The target is an RNA polymerase sigma-70 region 2 domain-containing protein from Amnibacterium flavum, possibly just one domain of it.

Target sequence: MIRVSLRRVAPVPGRVLPHQPLDQLVVLIADGNRAALSQFYDRTAPRVLALVRGSLADDRHCESIAEAVFLEVWRNAGRYDPRAGEPLAWVLTLAREEVTARLSDSERNNGSPTR

Starting binder: SLKKKFKKILKKMSKKNKKEFKKIAKKNGLTLEEFKELVEELDNAGPEAEKFKKIFDGMQDMLKDALENGADDAEIKALMEVLVQMIVKFKKSQ

Predicted starting complex, target first:
Amino acid sequence: MIRVSLRRVAPVPGRVLPHQPLDQLVVLIADGNRAALSQFYDRTAPRVLALVRGSLADDRHCESIAEAVFLEVWRNAGRYDPRAGEPLAWVLTLAREEVTARLSDSERNNGSPTR
Amino acid sequence: SLKKKFKKILKKMSKKNKKEFKKIAKKNGLTLEEFKELVEELDNAGPEAEKFKKIFDGMQDMLKDALENGADDAEIKALMEVLVQMIVKFKKSQ
């Protein structure tokens, strides 16, 4: 018997489990789940920062670049295709693109389109 | 050099890891030998590629560290995917 009040049928913003697989976190992020974004950040940011720090001559902008990367995660989680690769590879690709854009802006008109 | 570092990374890979790397490369249109040739070409690329080389080298370090520290299969696969994707992007820019 289906109940008339169907609030429970709508996707409940899920509790984020302590060991949620990363691809499931991306699905939850795409649904607007901020706790899923927080866990995704906690588990991937060390790798994002390692890439960013290893790519720059100094560390002054690493945190702002990482923040930009995770804003892109928030905005683009619905476009992530698990058939294209692992979620960690996806966020590291976003990080590489952000670093590349920042270095090109810094050097004025020396940018290479990433495509 | 990027080429020398990749050879060391290959030696740290298990049979399972090498099979996975070859599968990822093949999915992106590359044999392992073609990948290695492109890494050498990137290593010898001019100053316009210096930033790209630096990012690639950092990604190699991350993969090397993941293999040494026994990271799970999904993390190792992800790092391999990024390396292959970067070489594909370099190849397209030639």

All structures and changes in binding described here are computed, not measured.

## Step 1: positions 27 and 85

Swap lysine 27 to serine and glutamine 85 to isoleucine, and the binder is predicted to end up far weaker. Lys27 normally hydrogen-bonds to the target's Arg83 backbone, and Gln85 to its Thr93. Serine is much shorter and isoleucine has no polar group, so either bond could suffer, but the variant has no reliable pose to inspect.

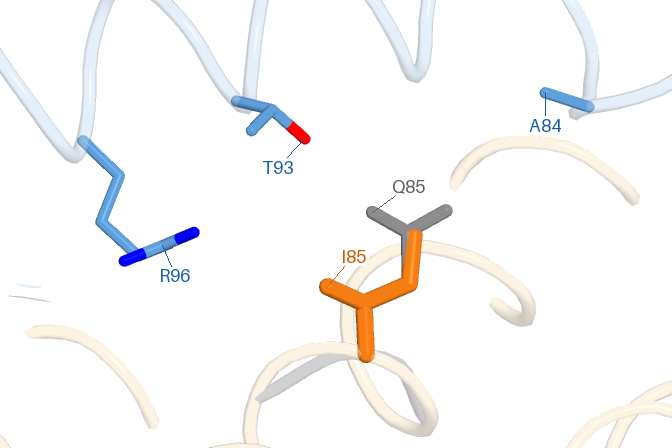
Glutamine 85 to isoleucine, overlaid on the earlier pose near target Thr93, with the old side chain gray, the new one orange and target residues blue. Only one of the repeated predictions is pictured each time, with dashes for its possible hydrogen bonds; only those that persist from model to model count as bonds in the text.

## Step 2: positions 75 and 78

The variant with glutamate 75 to alanine and alanine 78 to aspartate performs far worse in prediction, and cannot be placed with confidence. It gives up Glu75's salt bridge to the target's Arg47. It also puts an acid where Ala78 nestles against the target's Glu86, Leu88 and Ala89, which could add repulsion.

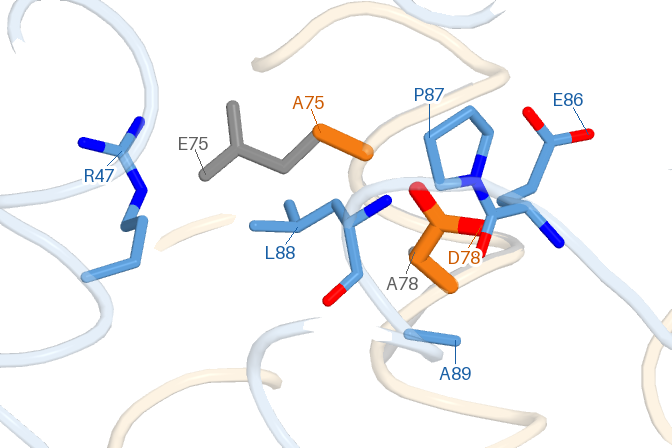
Glutamate 75 to alanine and alanine 78 to aspartate, overlaid on the earlier pose beside target Arg47, Glu86 and Leu88.

## Step 3: positions 59 and 81

With methionine 59 to phenylalanine and glutamate 81 to asparagine, predicted affinity falls steeply. In the starting design, Met59 rests on the target's Leu51 and Glu81 hydrogen-bonds to the backbone of the target's Glu86. A rigid ring may fit poorly, or asparagine may fall short; the pose is too uncertain to say.

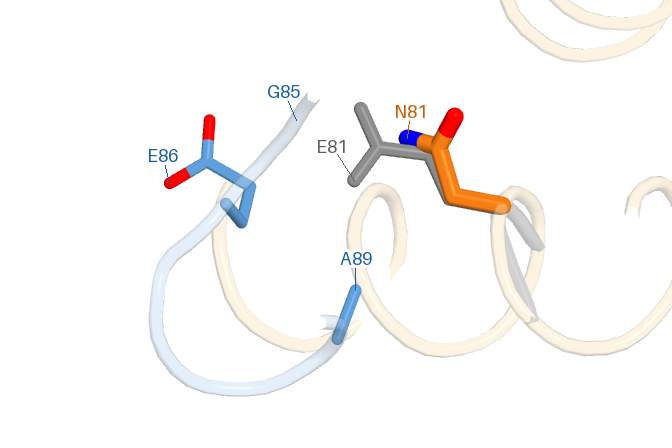
Glutamate 81 to asparagine, overlaid on the earlier pose by target Gly85, Glu86 and Ala89.

## Step 4: positions 55 and 86

Isoleucine 55 to tyrosine with methionine 86 to isoleucine comes out as strongly affinity-reducing in the model. Both original side chains lie against the target's Arg96. Added bulk at 55 or branching at 86 might spoil that fit, though again no dependable pose emerges.

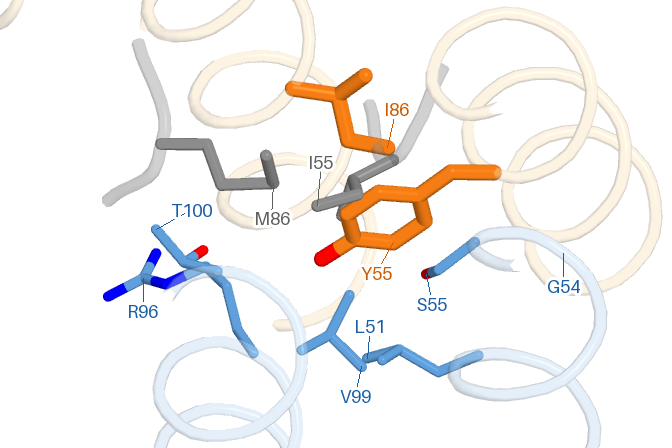
Isoleucine 55 to tyrosine and methionine 86 to isoleucine, around target Arg96, Val99 and Thr100.

## Step 5: positions 52 and 86

Swap phenylalanine 52 to tyrosine and methionine 86 to glutamate, and the expected result is a far stronger binder. Where methionine only leaned on the target's Arg96, glutamate forms a salt bridge with it. Tyr52 grazes the same arginine, whereas phenylalanine made no lasting contact. Binder Ile55 also reaches the target's Val99, while binder Lys51 and Gln85 lose their polar links to its Glu107 and Thr93.

A more polar setting plausibly suits the arginine, but the credit cannot be divided between the swaps. Both are carried forward in the best design so far.

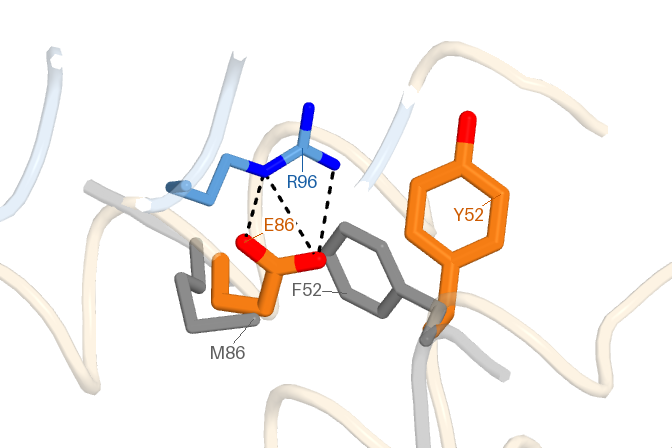
Phenylalanine 52 to tyrosine and methionine 86 to glutamate, with target Arg96.

## Step 6: positions 59 and 79

Against the target, the variant with methionine 59 to valine and leucine 79 to tryptophan is predicted to do far worse than the best design so far. Met59 lay on the target's Leu51 and Arg96; valine hardly reaches Leu51. Tryptophan presses on the target's Arg47, Leu51 and Leu92, far more contact than leucine made, but binder Met62 loses Arg47 and Leu51. The ring may simply be displacing useful packing.

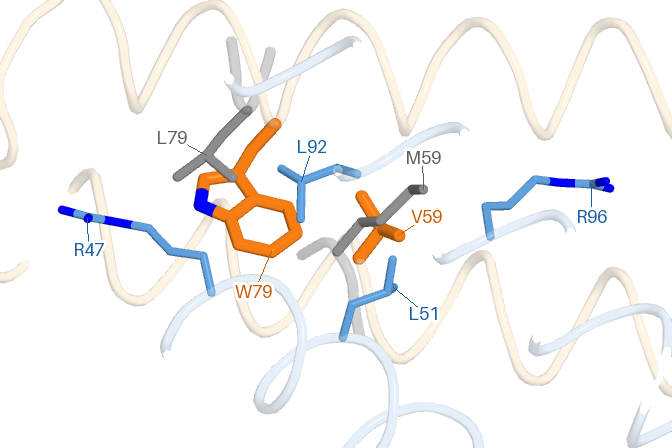
Methionine 59 to valine and leucine 79 to tryptophan, among target Arg47, Leu51, Leu92 and Arg96.

## Step 7: positions 75 and 89

When glutamate 75 goes to aspartate and lysine 89 to tryptophan, modelled affinity is about preserved. The shorter acid keeps both the salt bridge to the target's Arg47 and the contact with its Leu88, suggesting that charge matters more than length here. Trp89 lies on the target's Arg96, as lysine did, and adds Thr100 without net benefit. Neither swap is kept.

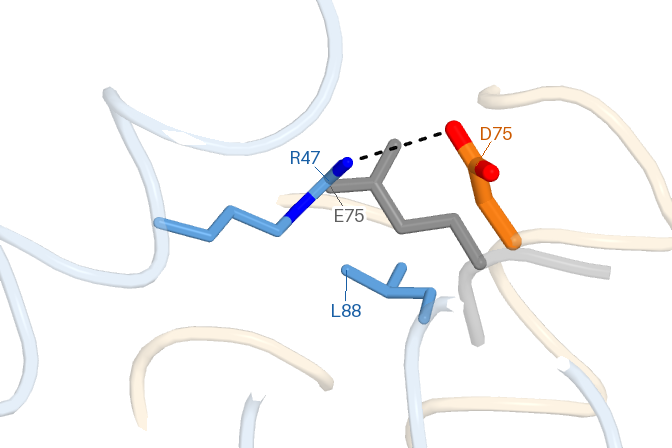
Glutamate 75 to aspartate, beside target Arg47 and Leu88.

## Step 8: positions 62 and 75

Methionine 62 to leucine with glutamate 75 to methionine reads as sharply affinity-reducing in prediction. Met62 spans the target's Arg47, Ala50, Leu51 and Leu92, while the shorter, branched leucine keeps only Arg47 and Leu92. Met75 touches the arginine but cannot pair with its charge. Either loss could explain the drop.

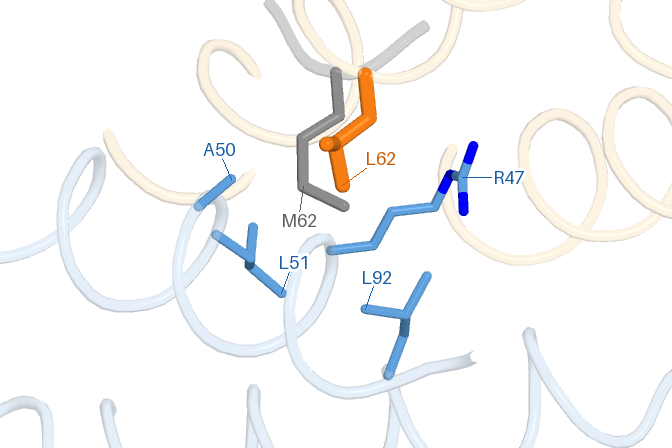
Methionine 62 to leucine, against target Arg47, Ala50, Leu51 and Leu92.

## Step 9: positions 66 and 75

Swap alanine 66 to valine and glutamate 75 to serine, and the modelled binder ends up much weaker. Valine, like alanine, only brushes the target's Arg47. Serine loses the salt bridge and scarcely reaches the target's Arg47 or Leu88, making position 75 the likelier cause.

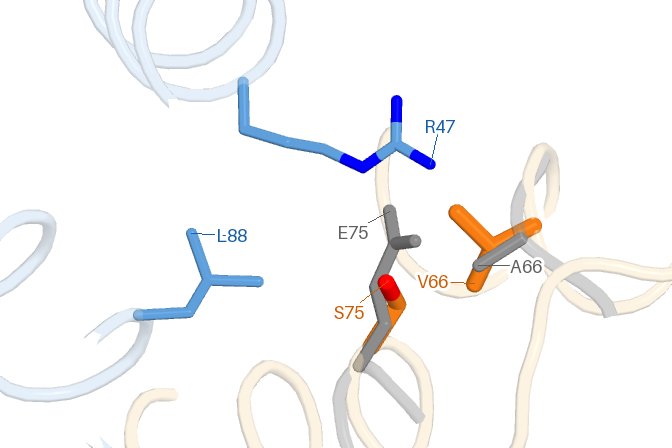
Alanine 66 to valine and glutamate 75 to serine, near target Arg47 and Leu88.

## Step 10: positions 3 and 81

The variant with lysine 3 to glutamate and glutamate 81 to glutamine is predicted to perform on par with the best design so far. Position 3 has no regular target contact either way. Gln81 removes a like-charge pairing with the target's Glu86, moves its hydrogen bond from that residue's backbone to that of the target's Ala84, and stays on Ala89. A long polar side chain seems sufficient, charged or not. The swaps are not retained.

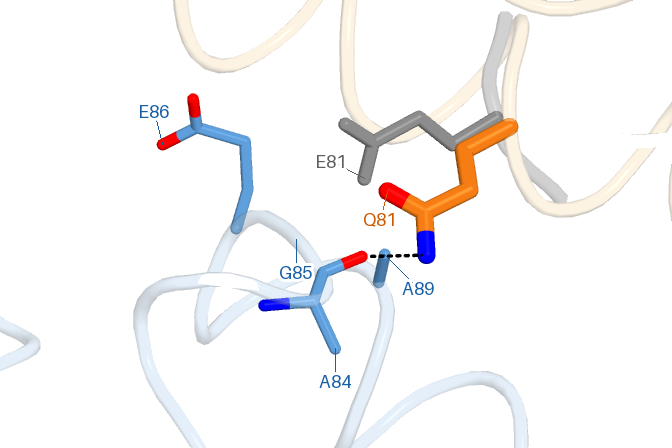
Glutamate 81 to glutamine, by target Ala84, Gly85, Glu86 and Ala89.

## Step 11: positions 74 and 75

With alanine 74 to serine and glutamate 75 to tryptophan, computed affinity drops a long way. Position 74 remains at the fringe, near the target's Glu86. Trp75 covers the target's Arg47, Leu88 and Leu92, but the extra surface apparently does not repay the lost salt bridge.

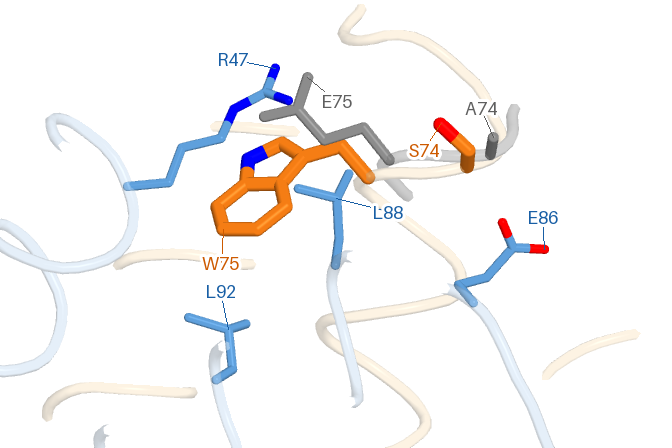
Alanine 74 to serine and glutamate 75 to tryptophan, with target Arg47, Glu86, Leu88 and Leu92.

## Step 12: positions 51 and 58

Lysine 51 to proline with glycine 58 to alanine registers as affinity-enhancing in the model. In the best design so far, Lys51 only skims the target's Thr100, Leu103 and Ser104; proline settles onto Leu103. Alanine's methyl group closes on the target's Gly54, which glycine hardly met.

A target glycine leaves room for a small neighbor, and alanine generally steadies a helix better than glycine does. Either swap could be responsible, and both are carried forward.

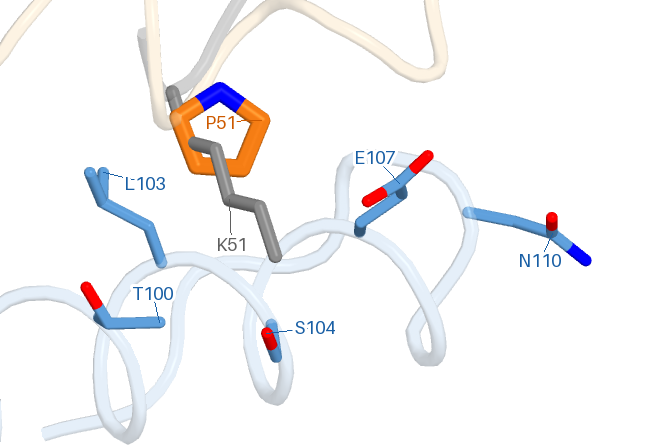
Lysine 51 to proline, near target Thr100, Leu103 and Ser104.

## Step 13: positions 54 and 58

Swap lysine 54 to histidine and alanine 58 to aspartate, and the prediction is a weaker binder. Histidine gives up lysine's contact with the target's Leu103. Asp58 stays on the target's Gly54 and gains hydrogen bonds to its Ser55, yet binder Ile55, Met59 and Met62 each lose some hydrophobic contact. The new bonds may not cover that loss or the cost of pulling an acid out of water.

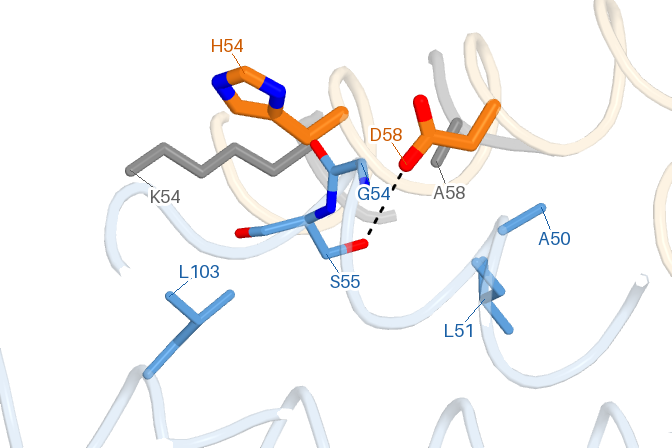
Lysine 54 to histidine and alanine 58 to aspartate, around target Gly54, Ser55 and Leu103.

## Step 14: positions 58 and 81

The variant with alanine 58 to phenylalanine and glutamate 81 to valine performs far worse in the model. Phe58 spreads from the target's Gly54 onto its Ala50 and Leu51, while binder Met62 loses Ala50, which suggests crowding. Val81 keeps the contact with the target's Ala89, but its side chain cannot make the hydrogen bond that glutamate and glutamine both did.

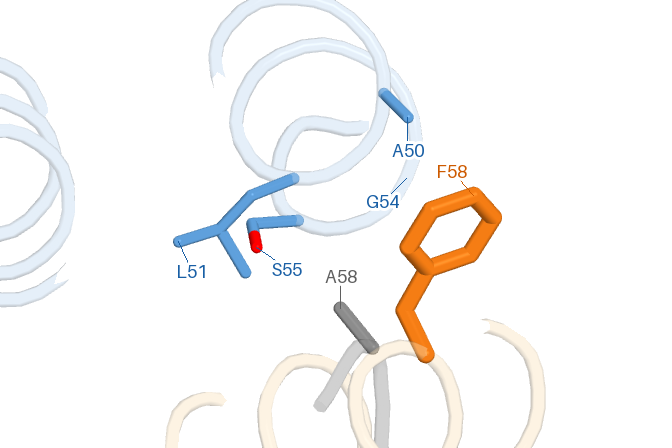
Alanine 58 to phenylalanine, over target Ala50, Leu51, Gly54 and Ser55.

## Step 15: positions 55 and 74

When isoleucine 55 goes to lysine and alanine 74 to arginine, predicted affinity plunges, and no trustworthy pose remains. Ile55 sits among the target's Arg96, Val99, Thr100 and Leu103, so lysine would bring a positive charge into a largely nonpolar patch beside an arginine. That seems a likelier cause than the change at peripheral Ala74.

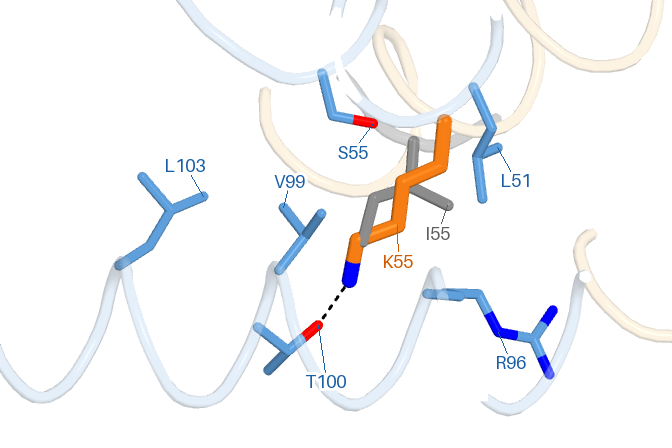
Isoleucine 55 to lysine, among target Arg96, Val99, Thr100 and Leu103.

## Step 16: positions 78 and 86

Alanine 78 to leucine with glutamate 86 to valine is computed to be heavily affinity-reducing, leaving the binder's placement uncertain. Leucine may be too large for alanine's niche against the target's Glu86, Leu88 and Ala89. At the binder's own position 86, valine removes the polar partner of the target's Arg96.

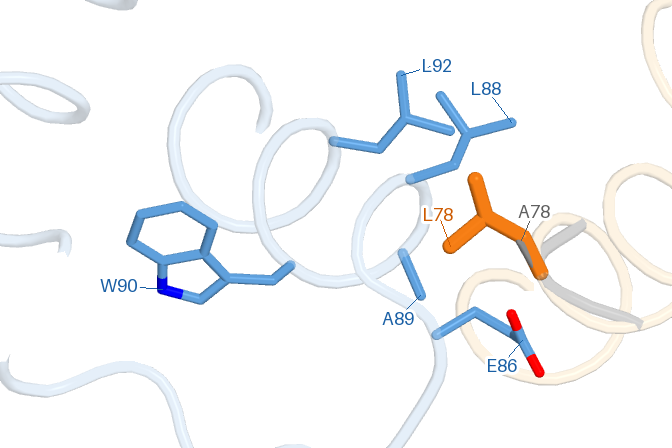
Alanine 78 to leucine, overlaid on the earlier pose by target Glu86, Leu88 and Ala89.

## Step 17: positions 74 and 86

Swap alanine 74 to leucine and glutamate 86 to glutamine, and the binder is expected to bind much like the best design so far. Leu74, like alanine, just grazes the target's Glu86. Binder Gln86 loses the salt bridge and hardly meets the target's Arg96, so the contacts do not explain the unchanged result. It cautions against crediting step 5 to the salt bridge alone. Neither swap is adopted.

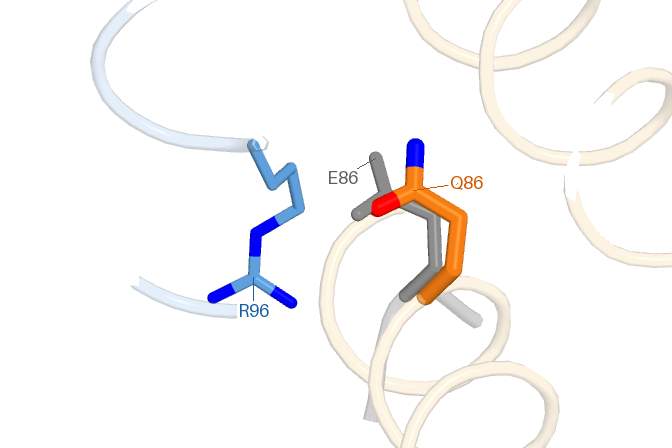
Glutamate 86 to glutamine, beside target Arg96.

## Step 18: positions 47 and 75

Against the target, the variant with proline 47 to threonine and glutamate 75 to lysine is predicted to perform worse. Threonine loses proline's faint contact with the target's Glu107. Lys75 still lies along the target's Arg47, but now sets like charges together where there was a salt bridge, which probably matters more.

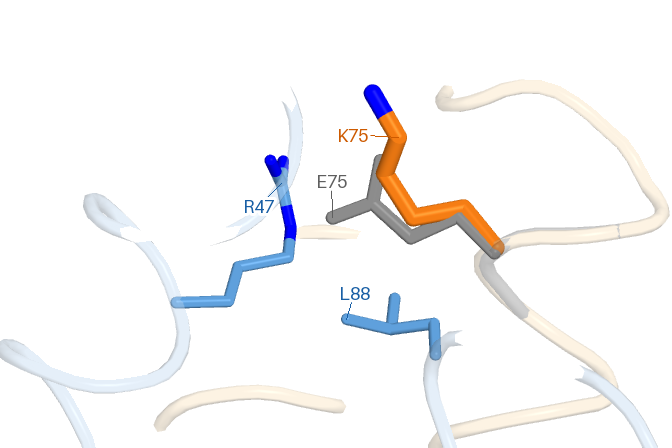
Glutamate 75 to lysine, near target Arg47 and Leu88.

## Step 19: positions 48 and 75

With glutamate 48 to histidine and glutamate 75 to phenylalanine, modelled affinity slips. Neither residue at 48 engages the target consistently. Phe75 rests on the target's Arg47 and Leu88 without the salt bridge, and binder Met62 loses the target's Leu92. Binder Asp72 pairs with Arg47 instead, which may soften the loss.

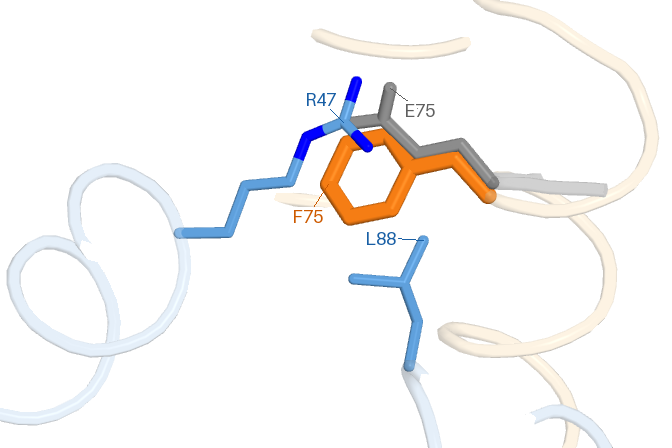
Glutamate 75 to phenylalanine, against target Arg47 and Leu88.

## What this target wants

The best design overall comes from step 12, combining lysine 51 to proline, phenylalanine 52 to tyrosine, glycine 58 to alanine and methionine 86 to glutamate. It is predicted to bind far better than the start, with a confidently modelled interface.

Final binder: SLKKKFKKILKKMSKKNKKEFKKIAKKNGLTLEEFKELVEELDNAGPEAEPYKKIFDAMQDMLKDALENGADDAEIKALMEVLVQEIVKFKKSQ

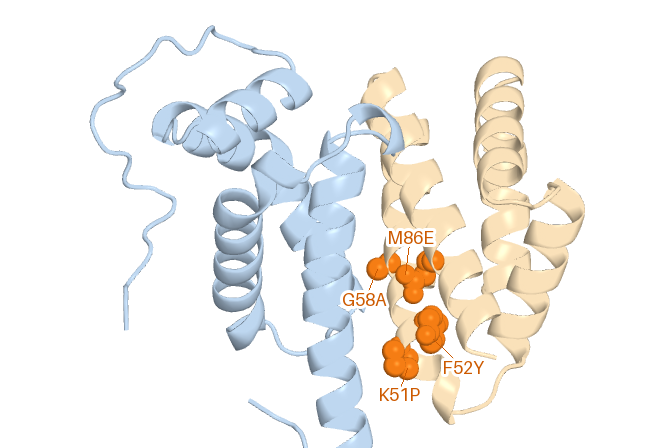
The final complex, with the target pale blue, the binder pale orange and the side chains that differ from the start as orange spheres.

The binder's fourth and fifth helices carry most of the interface. Since swaps always came in pairs, preferences at single positions are inferences.

On the fourth helix, the predictions favor well-fitted nonpolar side chains: Pro51 on the target's Leu103, Ile55 in the patch around its Val99, a small Ala58 opposite its Gly54, and flexible methionines at 59 and 62 over its Leu51.

On the fifth, the clearest preference is for an acid at 75, facing the target's Arg47; every variant without one is predicted to bind worse. The predictions also favor a small residue at 78, and glutamate or glutamine at both 81, by the target's loop, and 86, by its Arg96. The best design also keeps Val82 on the target's Ala89 and Leu92, Lys77 paired with its Glu86, and the hydrogen bonds from Lys27 and Gln85.

The predictions argue against charge at 55, 58 or 78, bulk at 58, 78 or 79, and branched nonpolar residues at 81 or 86. Larger side chains often gain contacts here without improving predicted binding, especially when they cost existing packing or the salt bridge to the target's Arg47.